# Editing a minibinder against a bacterial GntR-family regulator

The surface this binder covers is a largely helical patch of a bacterial GntR-family regulatory protein, where phenylalanines and other nonpolar side chains lie beside charged ones. The 82-residue binder meets it mainly with its first and fourth helices. All structures and binding effects described here are computed, not measured.

Target sequence: MAKQNTVFKDAYNRTLKLIEETDTLPSEPELGGLLSVSRTTVRAVLTRLGEVGLVAWDKRSKTVLRRPVENDYFPDEETNSLSEIIERSFMRRILAGGAQPGMQINELELAREIGIGTTSVREFLIRFSRFGLIEKRPNSHWVLKGFTREFALELTEVREMFELRSAAAFVHLAADHPAWAELKTVEAQHHALLAEIDTRYTEFSELDERFHLLVQKASSNRFIIDFYDIIAIVFHYHYQWNKTNARARNQRALEEHLDYISALFSRDPAAIQKACRQHLKSARETLLQSIQEPA

Starting binder: SRSPRERALPFARLFMYILRNEDPRVARRYERVLRDFERNPDDSPDFVERFFDDTRRVLSELDRDSFAARLFEVAFEIILDL

This is the structural model for those sequences.
């Protein structure tokens, strides 16, 4: 019963999909690799499939007994992608702990809590460690280095300086530069998302990243672009996992982006600076509100 | 608007986190440069430029192609241009 968590339900549904598409079932190690889940989770899935009469199995072979039907699946709202599950669990720990420097994260503990293999957790932590946010220690420990209100404040101040430089550079792109066509596409995507905000507000984080990366690329400076990787990680998790007023927050950000895009098309440096500063100030305020103050 | 010191200080503090991850030994030397910068309220461009010169001297031990070394040079250029 304690093993029927979100990870189990997601792995179960993905296994059903594999059976539906192929009429076969991979070996236990192969399935664990495909699903990025622990051997314990794979065995739980196979045990449940046997209980419902979908699979007959032993240690040597597995036979699919019938085709999955809709009622075999857990509802979508009970499942999430493995990546989202890890991200959610990790960010919950960070926020609950007040995001203090020196806070320890044990990868084995996190993997057990979620019900997944340590390889998936380690891969996530390695990506998140890029640019110094966390640091690997011996014995499957990681230490939070800078995810505090002070770190977030400093990060957003530097973001503003770098993005203003990149936005200013956008004005100087040749009229036939492909960035202008991409900006038009991004603008249309903002309008489309805004028109359907009530049902699509959760798509904002991907569009946000696409837009700001487009702006940073105008700098033609690889180090500004690489620095944006830190920004993208922090704001991706903020927008995806902070549910407080998410619809209204994301709607406001879309409107600010459209003002900023309009300023970029005007090629007016003063308008660009104003729109960029206004949006980045707003983004900083919402990020800081999501971070608990230190004790 | 913001003084040169006010622009540099957020980067200087952020850079400590980035440098500590990349090379802890160099980060310990940088910590002293950062503390001296934080303690002195001088906001003249000359003082800020000295901070960057002192930092560059500390960073001489890094691989010139390291992320920290390259980010430092971009930040220095941007902060002084403003």
């Amino acid at each position: 019963m304690a093993k029927q968590n979100t990870v189990f339900k997601d792995a179960y549904n993905r296994t059903l999909k594999l059976i539906e598409e192929t009429d076969t079932l991979p070996s236990e190690p192969e399935l664990g690799g495909l699903l990025s889940v622990s051997r314990t989770t794979v065995r739980a899935v196979l045990t449940r499939l046997g209980e419902v009469g979908l699979v007959a199995w032993d240690k040597r072979s597995k036979t699919v007994l019938r085709r999955p039907v809709e009622n075999d699946y857990f509802p979508d709202e009970e499942t999430n992608s493995l990546s989202e599950i890890i991200e959610r669990s990790f960010m919950r720990r960070i926020l609950a702990g007040g995001a203090q420097p020196g806070m320890q994260i044990n990868e084995l503990e996190l993997a057990r809590e979620i019900g997944i293999g340590t390889t998936s957790v380690r891969e996530f932590l390695i990506r998140f460690s890029r640019f110094g946010l966390i640091e690997k220690r011996p014995n499957s420990h990681w230490v939070l280095k800078g995810f505090t209100r002070e770190f977030a404040l400093e990060l957003t101040e530097v973001r503003e300086m770098f993005e203003l430089r990149s936005a200013a550079a956008f004005v100087h792109l040749a009229a036939d530069h492909p960035a202008w066509a991409e900006l038009k596409t991004v603008e249309a995507q903002h309008h489309a998302l805004l028109a359907e905000i009530d049902t699509r507000y959760t798509e904002f984080s991907e569009l946000d990243e696409r837009f700001h990366l487009l702006v940073q690329k105008a700098s033609s400076n690889r180090f500004i672009i690489d620095f944006y990787d830190i920004i993208a990680i922090v704001f991706h998790y903020h927008y995806q996992w902070n549910k407080t007023n998410a619809r209204a927050r994301n709607q406001r950000a879309l409107e600010e982006h459209l003002d900023y895009i309009s300023a970029l098309f005007s090629r007016d440096p003063a308008a660009i600076q104003k729109a960029c500063r206004q949006h980045l100030k707003s983004a900083r305020e919402t990020l800081l509100q999501s971070i608990q103050e230190p004790a | 608007s913001r003084s040169p010191r006010e622009r540099a200080l957020p980067f200087a503090r952020l850079f400590m986190y980035i440098l500590r991850n990349e090379d802890p030994r160099v980060a310990r030397r940088y910590e002293r440069v950062l503390r001296d910068f934080e303690r002195n309220p001088d906001d003249s461009p000359d003082f800020v430029e000295r901070f960057f010169d002192d930092t560059r001297r500390v960073l001489s031990e890094l691989d010139r192609d390291s992320f920290a070394a390259r980010l430092f040079e971009v930040a220095f250029e941007i902060i002084l241009d403003l």

Residues numbered above 100 belong to the target, and the rest to the binder. Each design edits the running best, initially the starting binder, and is compared with it.

## Design 1: L14K

How would you describe the impact of L14K on binding?

Result: Strongly negative, the prediction says. L14, in helix 1, rests against the target's F151, L155, V158 and F227. With lysine there, the binder has no reliable modelled placement, so new contacts cannot be read. Burying a charge among these oily side chains is probably too costly. The starting binder stays.

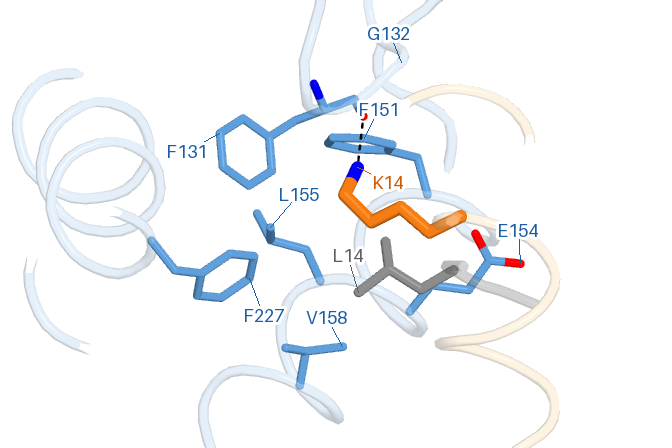
L14K near target F151, L155, V158 and F227, with the old side chain gray, the new one orange and target residues blue. In every panel, a dashed line is a polar contact in that particular model; the text counts only contacts that most of the models share.

## Design 2: A75G

Does A75G strengthen binding to the target?

Result: No, predicted binding stays about the same. A75, in helix 4, touches the target's F162, whereas glycine only grazes it. The alanine's methyl group seems to contribute little here. The edit is not kept.

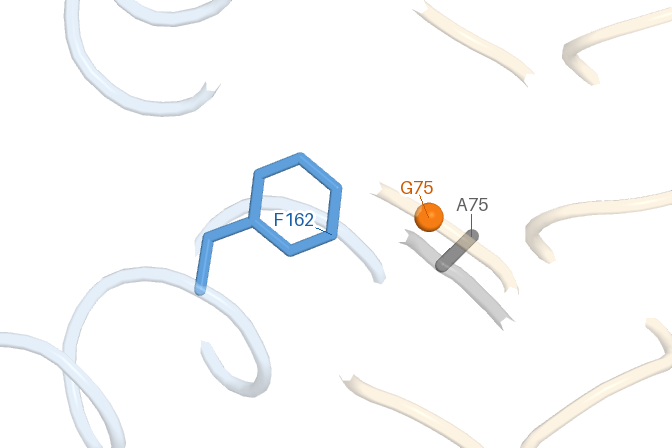
A75G beside target F162.

## Design 3: Y17R

What's the binding outcome of Y17R?

Result: A large predicted improvement. Y17, in helix 1, lies against the target's F151. Arginine preserves that contact and adds a salt bridge to E154, while the binder's V74 picks up F162. Arginine plausibly suits this boundary between nonpolar and acidic surface because its long stem can lie on a ring while its tip pairs with a carboxylate. Y17R is carried forward.

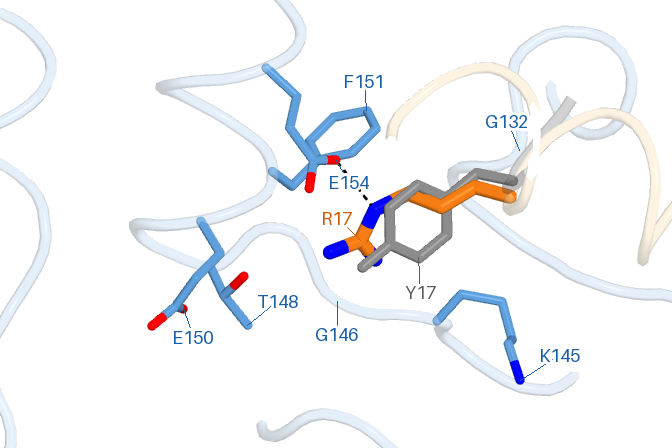
Y17R with nearby target residues, including E150, F151 and E154.

## Design 4: P10V

Does P10V confer improved recognition of the target?

Result: No, predicted recognition worsens. Proline and valine both touch the target's E157 from helix 1. Elsewhere, the binder's R7 gains M161 and A75 gains F162, but F67 loses F223 and V74 loses F162. Proline's rigid ring may help set how the helices sit, though the local contact does not explain the decline. P10 stays.

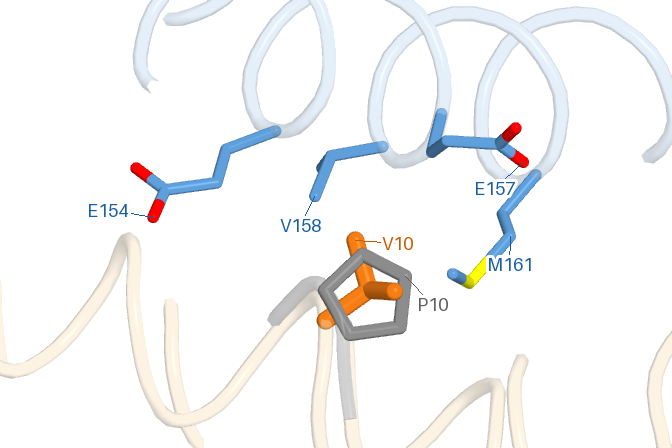
P10V near target E154, E157, V158 and M161.

## Design 5: V74L

Where does the V74L variant stand relative to the running best in binding the target?

Result: Level with it, as modelled. From helix 4, V74 meets the target's F162, F223 and I224. Leucine holds on to F162 and I224 but gives up F223. Either nonpolar side chain appears to serve, and the extra length brings no evident benefit. V74 is retained.

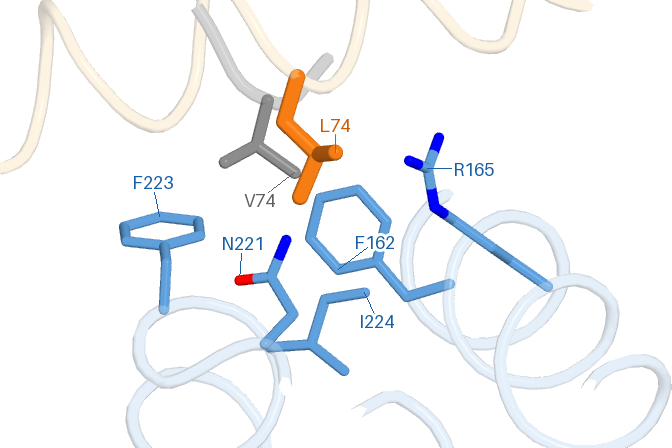
V74L near target F162, F223 and I224.

## Design 6: L14I

In terms of binding, is L14I an improvement or a regression over the running best?

Result: A predicted regression. In the running best, L14 contacts the target's F151, E154, V158 and F227. Isoleucine reaches just E154 and L155. The binder's R17 also loses its salt bridge to E154 and V74 loses F162, although P10 gains E154 and A75 gains F162.

Isoleucine is as oily as leucine but branches closer to the backbone. Taken with L14K, this suggests that the site needs the right shape as well as nonpolar character. L14 stays.

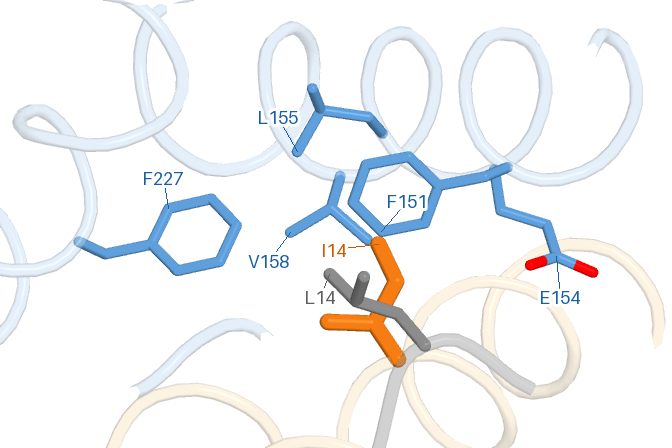
L14I among target F151, E154, L155, V158 and F227.

## Design 7: L71F

How would you describe the impact of L71F on binding?

Result: Positive, by prediction. L71, in helix 4, sits against the target's F162 and F223. Phenylalanine keeps both and extends to V158 and F227. The broader ring probably fills this aromatic hollow more completely. L71F joins Y17R in the running best.

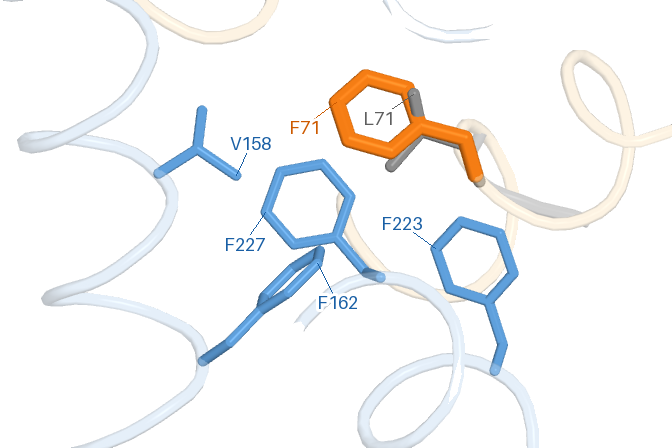
L71F among target V158, F162, F223 and F227.

## Design 8: R2K

Does R2K strengthen binding to the target?

Result: No, computed binding is essentially unchanged. R2, in the binder's opening loop, forms a salt bridge with the target's E157. Lysine, also long and positive, makes the same pairing. R2 is left in place.

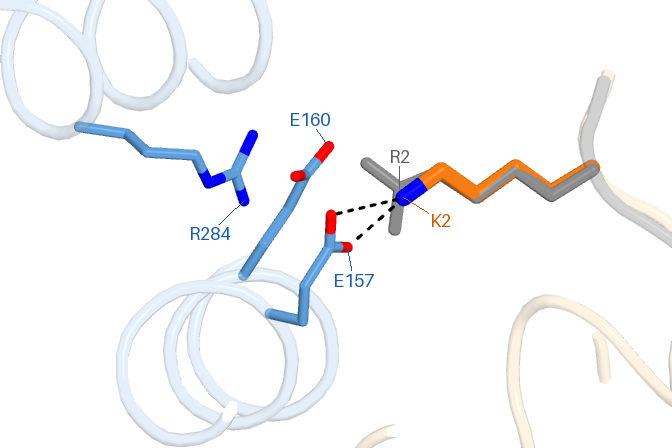
R2K near target E157, E160 and R284.

## Design 9: R13Y

What's the binding outcome of R13Y?

Result: No meaningful shift is predicted. R13, in helix 1, leans on the target's E154 without forming a salt bridge, and tyrosine leans on it too. The contact apparently does not depend on a positive charge. The edit is set aside.

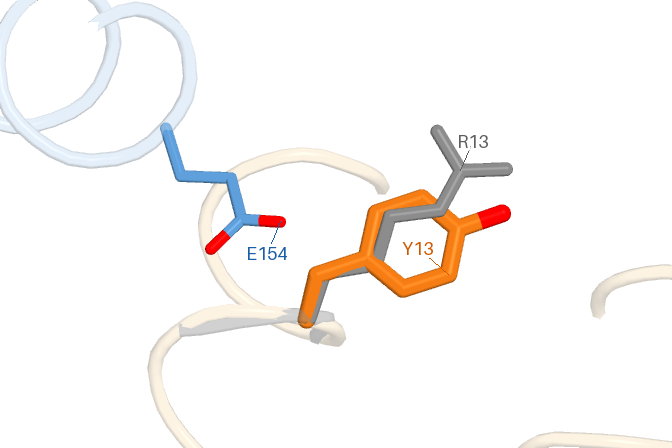
R13Y beside target E154.

## Design 10: R2E

Does R2E confer improved recognition of the target?

Result: No, modelled recognition is about the same. Reversing the charge trades the salt bridge with the target's E157 for one with its R277. With both charges within reach, the loop can apparently find a partner either way, or these pairings simply matter little. R2 remains.

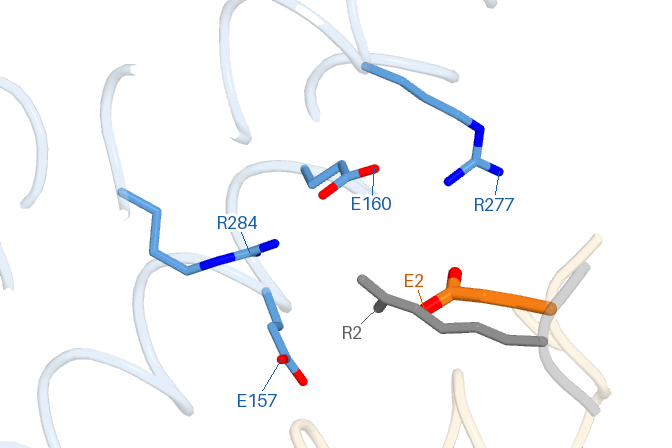
R2E near target E157, E160, R277 and R284.

## Design 11: A75G with R17 and F71 in place

Where does the A75G variant now stand relative to the running best in binding the target?

Result: Ahead of it, in the prediction. Alanine and glycine alike make only glancing contact with the target's F162, but the binder's F11 gains contacts with V158 and M161.

This same edit was neutral in the starting binder. Perhaps removing the methyl group now lets neighbouring side chains settle closer to the target, though the contacts at position 75 cannot establish that. An edit's value can depend on the sequence around it. A75G is carried forward.

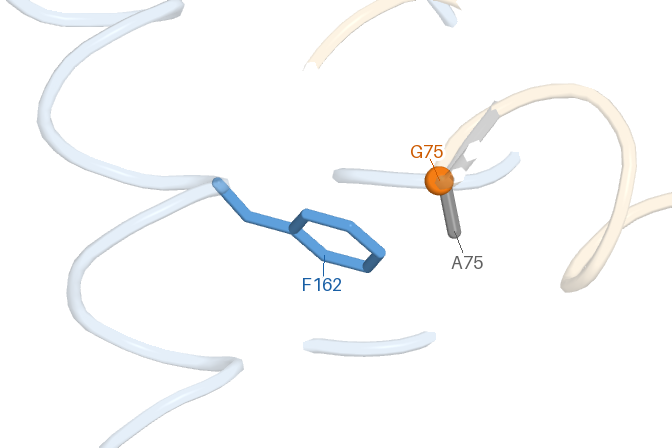
A75G beside target F162.

## Design 12: F71N

In terms of binding, is F71N an improvement or a regression over the running best?

Result: A large predicted regression. F71 spans the target's V158, F162, F223 and F227, while asparagine touches only F223. The binder's F11 loses M161, and V74 loses F162 and I224. Although I78 gains I224, R70 comes close to the target's like-charged R222. A small polar side chain probably leaves the hollow underfilled. F71 stays.

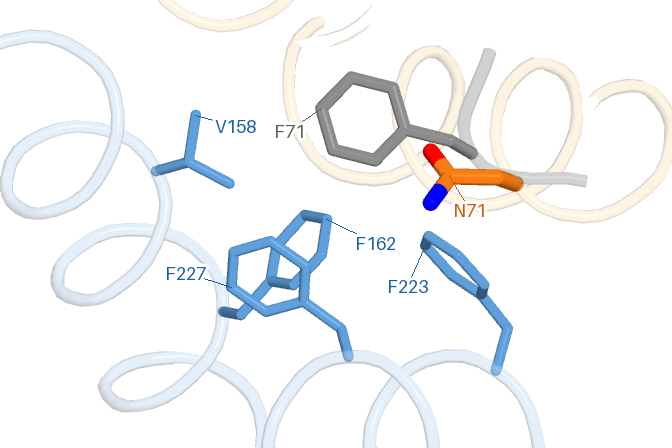
F71N among target V158, F162, F223 and F227.

## Design 13: S1E

How would you describe the impact of S1E on binding?

Result: Negligible, most likely, going by the prediction. Neither serine nor glutamate at the tip of the binder's opening loop makes lasting contact with the target, so the added charge seems to have nothing to act on. S1 is retained.

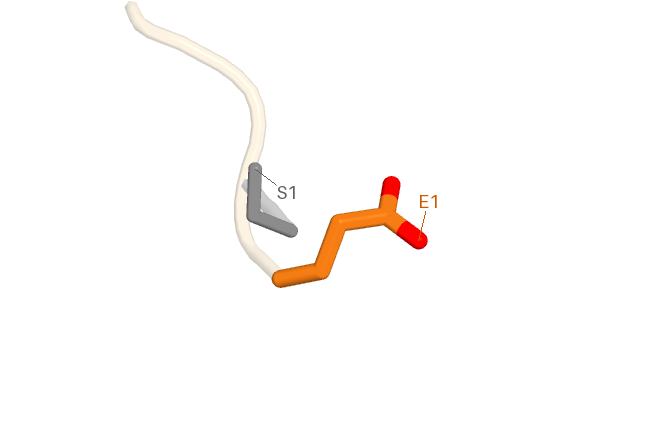
S1E, with no target residue near enough to be drawn.

## Design 14: R70N

Does R70N strengthen binding to the target?

Result: No, binding is expected to stay about the same. Arginine and asparagine both touch the target's F223 from helix 4. The binder's D81 gains a salt bridge to R165, and R2 is no longer close to the like-charged R284. However, F11 loses M161 and F71 loses V158. These shifts may offset one another. The edit is not adopted.

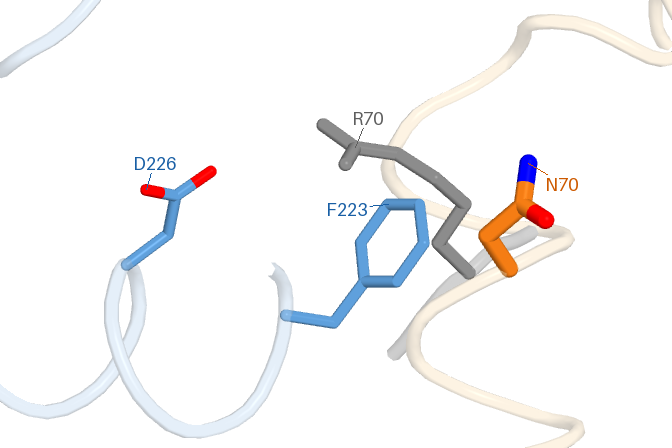
R70N near target F223 and D226.

## Design 15: F71R

What's the binding outcome of F71R?

Result: A large predicted reduction. Arginine keeps only the target's F227, giving up V158, F162 and F223. The binder's F67 loses F131 and F223, and F11 loses M161. New contacts, I78 with I224 and a salt bridge from D81 to R165, evidently do not compensate. Since leucine serves here, phenylalanine does better, and asparagine and arginine do far worse, the site seems to need bulk that is nonpolar. F71 stays.

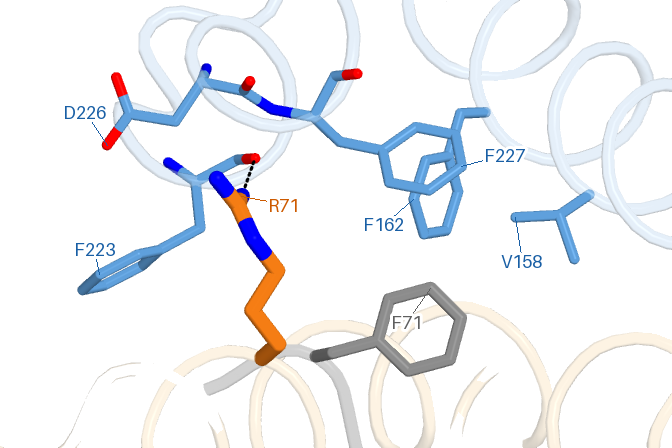
F71R near target V158, F162, F223, D226 and F227.

## The final design

The best design overall is Design 11, which carries Y17R, L71F and A75G. It is predicted to bind far better than the starting binder, and its interface is modelled with confidence.

Final binder: SRSPRERALPFARLFMRILRNEDPRVARRYERVLRDFERNPDDSPDFVERFFDDTRRVLSELDRDSFAARFFEVGFEIILDL

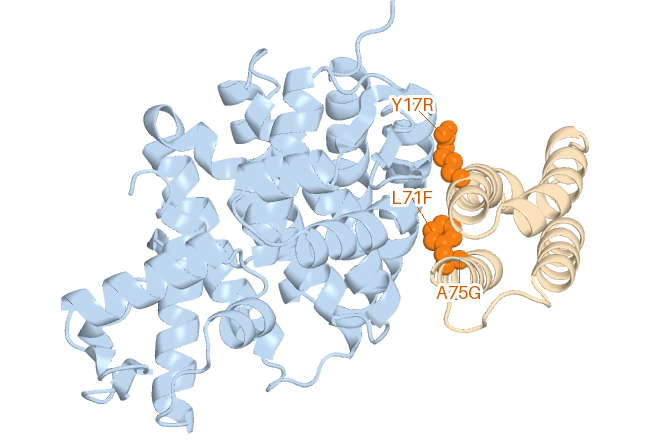
The final complex, with the target pale blue, the binder pale orange and the side chains that differ from the start as orange spheres.

## What this target wants from a binder

The predictions favor a closely fitted nonpolar core. Leucine at binder position 14 meets the target's F151, L155, V158 and F227, and phenylalanine at 71 meets V158, F162, F223 and F227. Valine or leucine serves at 74. The binder's F11, I18, F67, I78 and I79 extend this surface, though none was edited.

At the edge of the core, the predictions favor arginine at 17, which lies on the target's F151 and pairs with E154. They also prefer proline to valine at 10, and glycine to alanine at 75 once R17 and F71 are present. Positions 1, 2, 13 and 70 tolerate the substitutions tried.

The changes to avoid, on these predictions, are a charge at 14, a polar or charged side chain at 71, and even the conservative-looking swap of leucine for isoleucine at 14.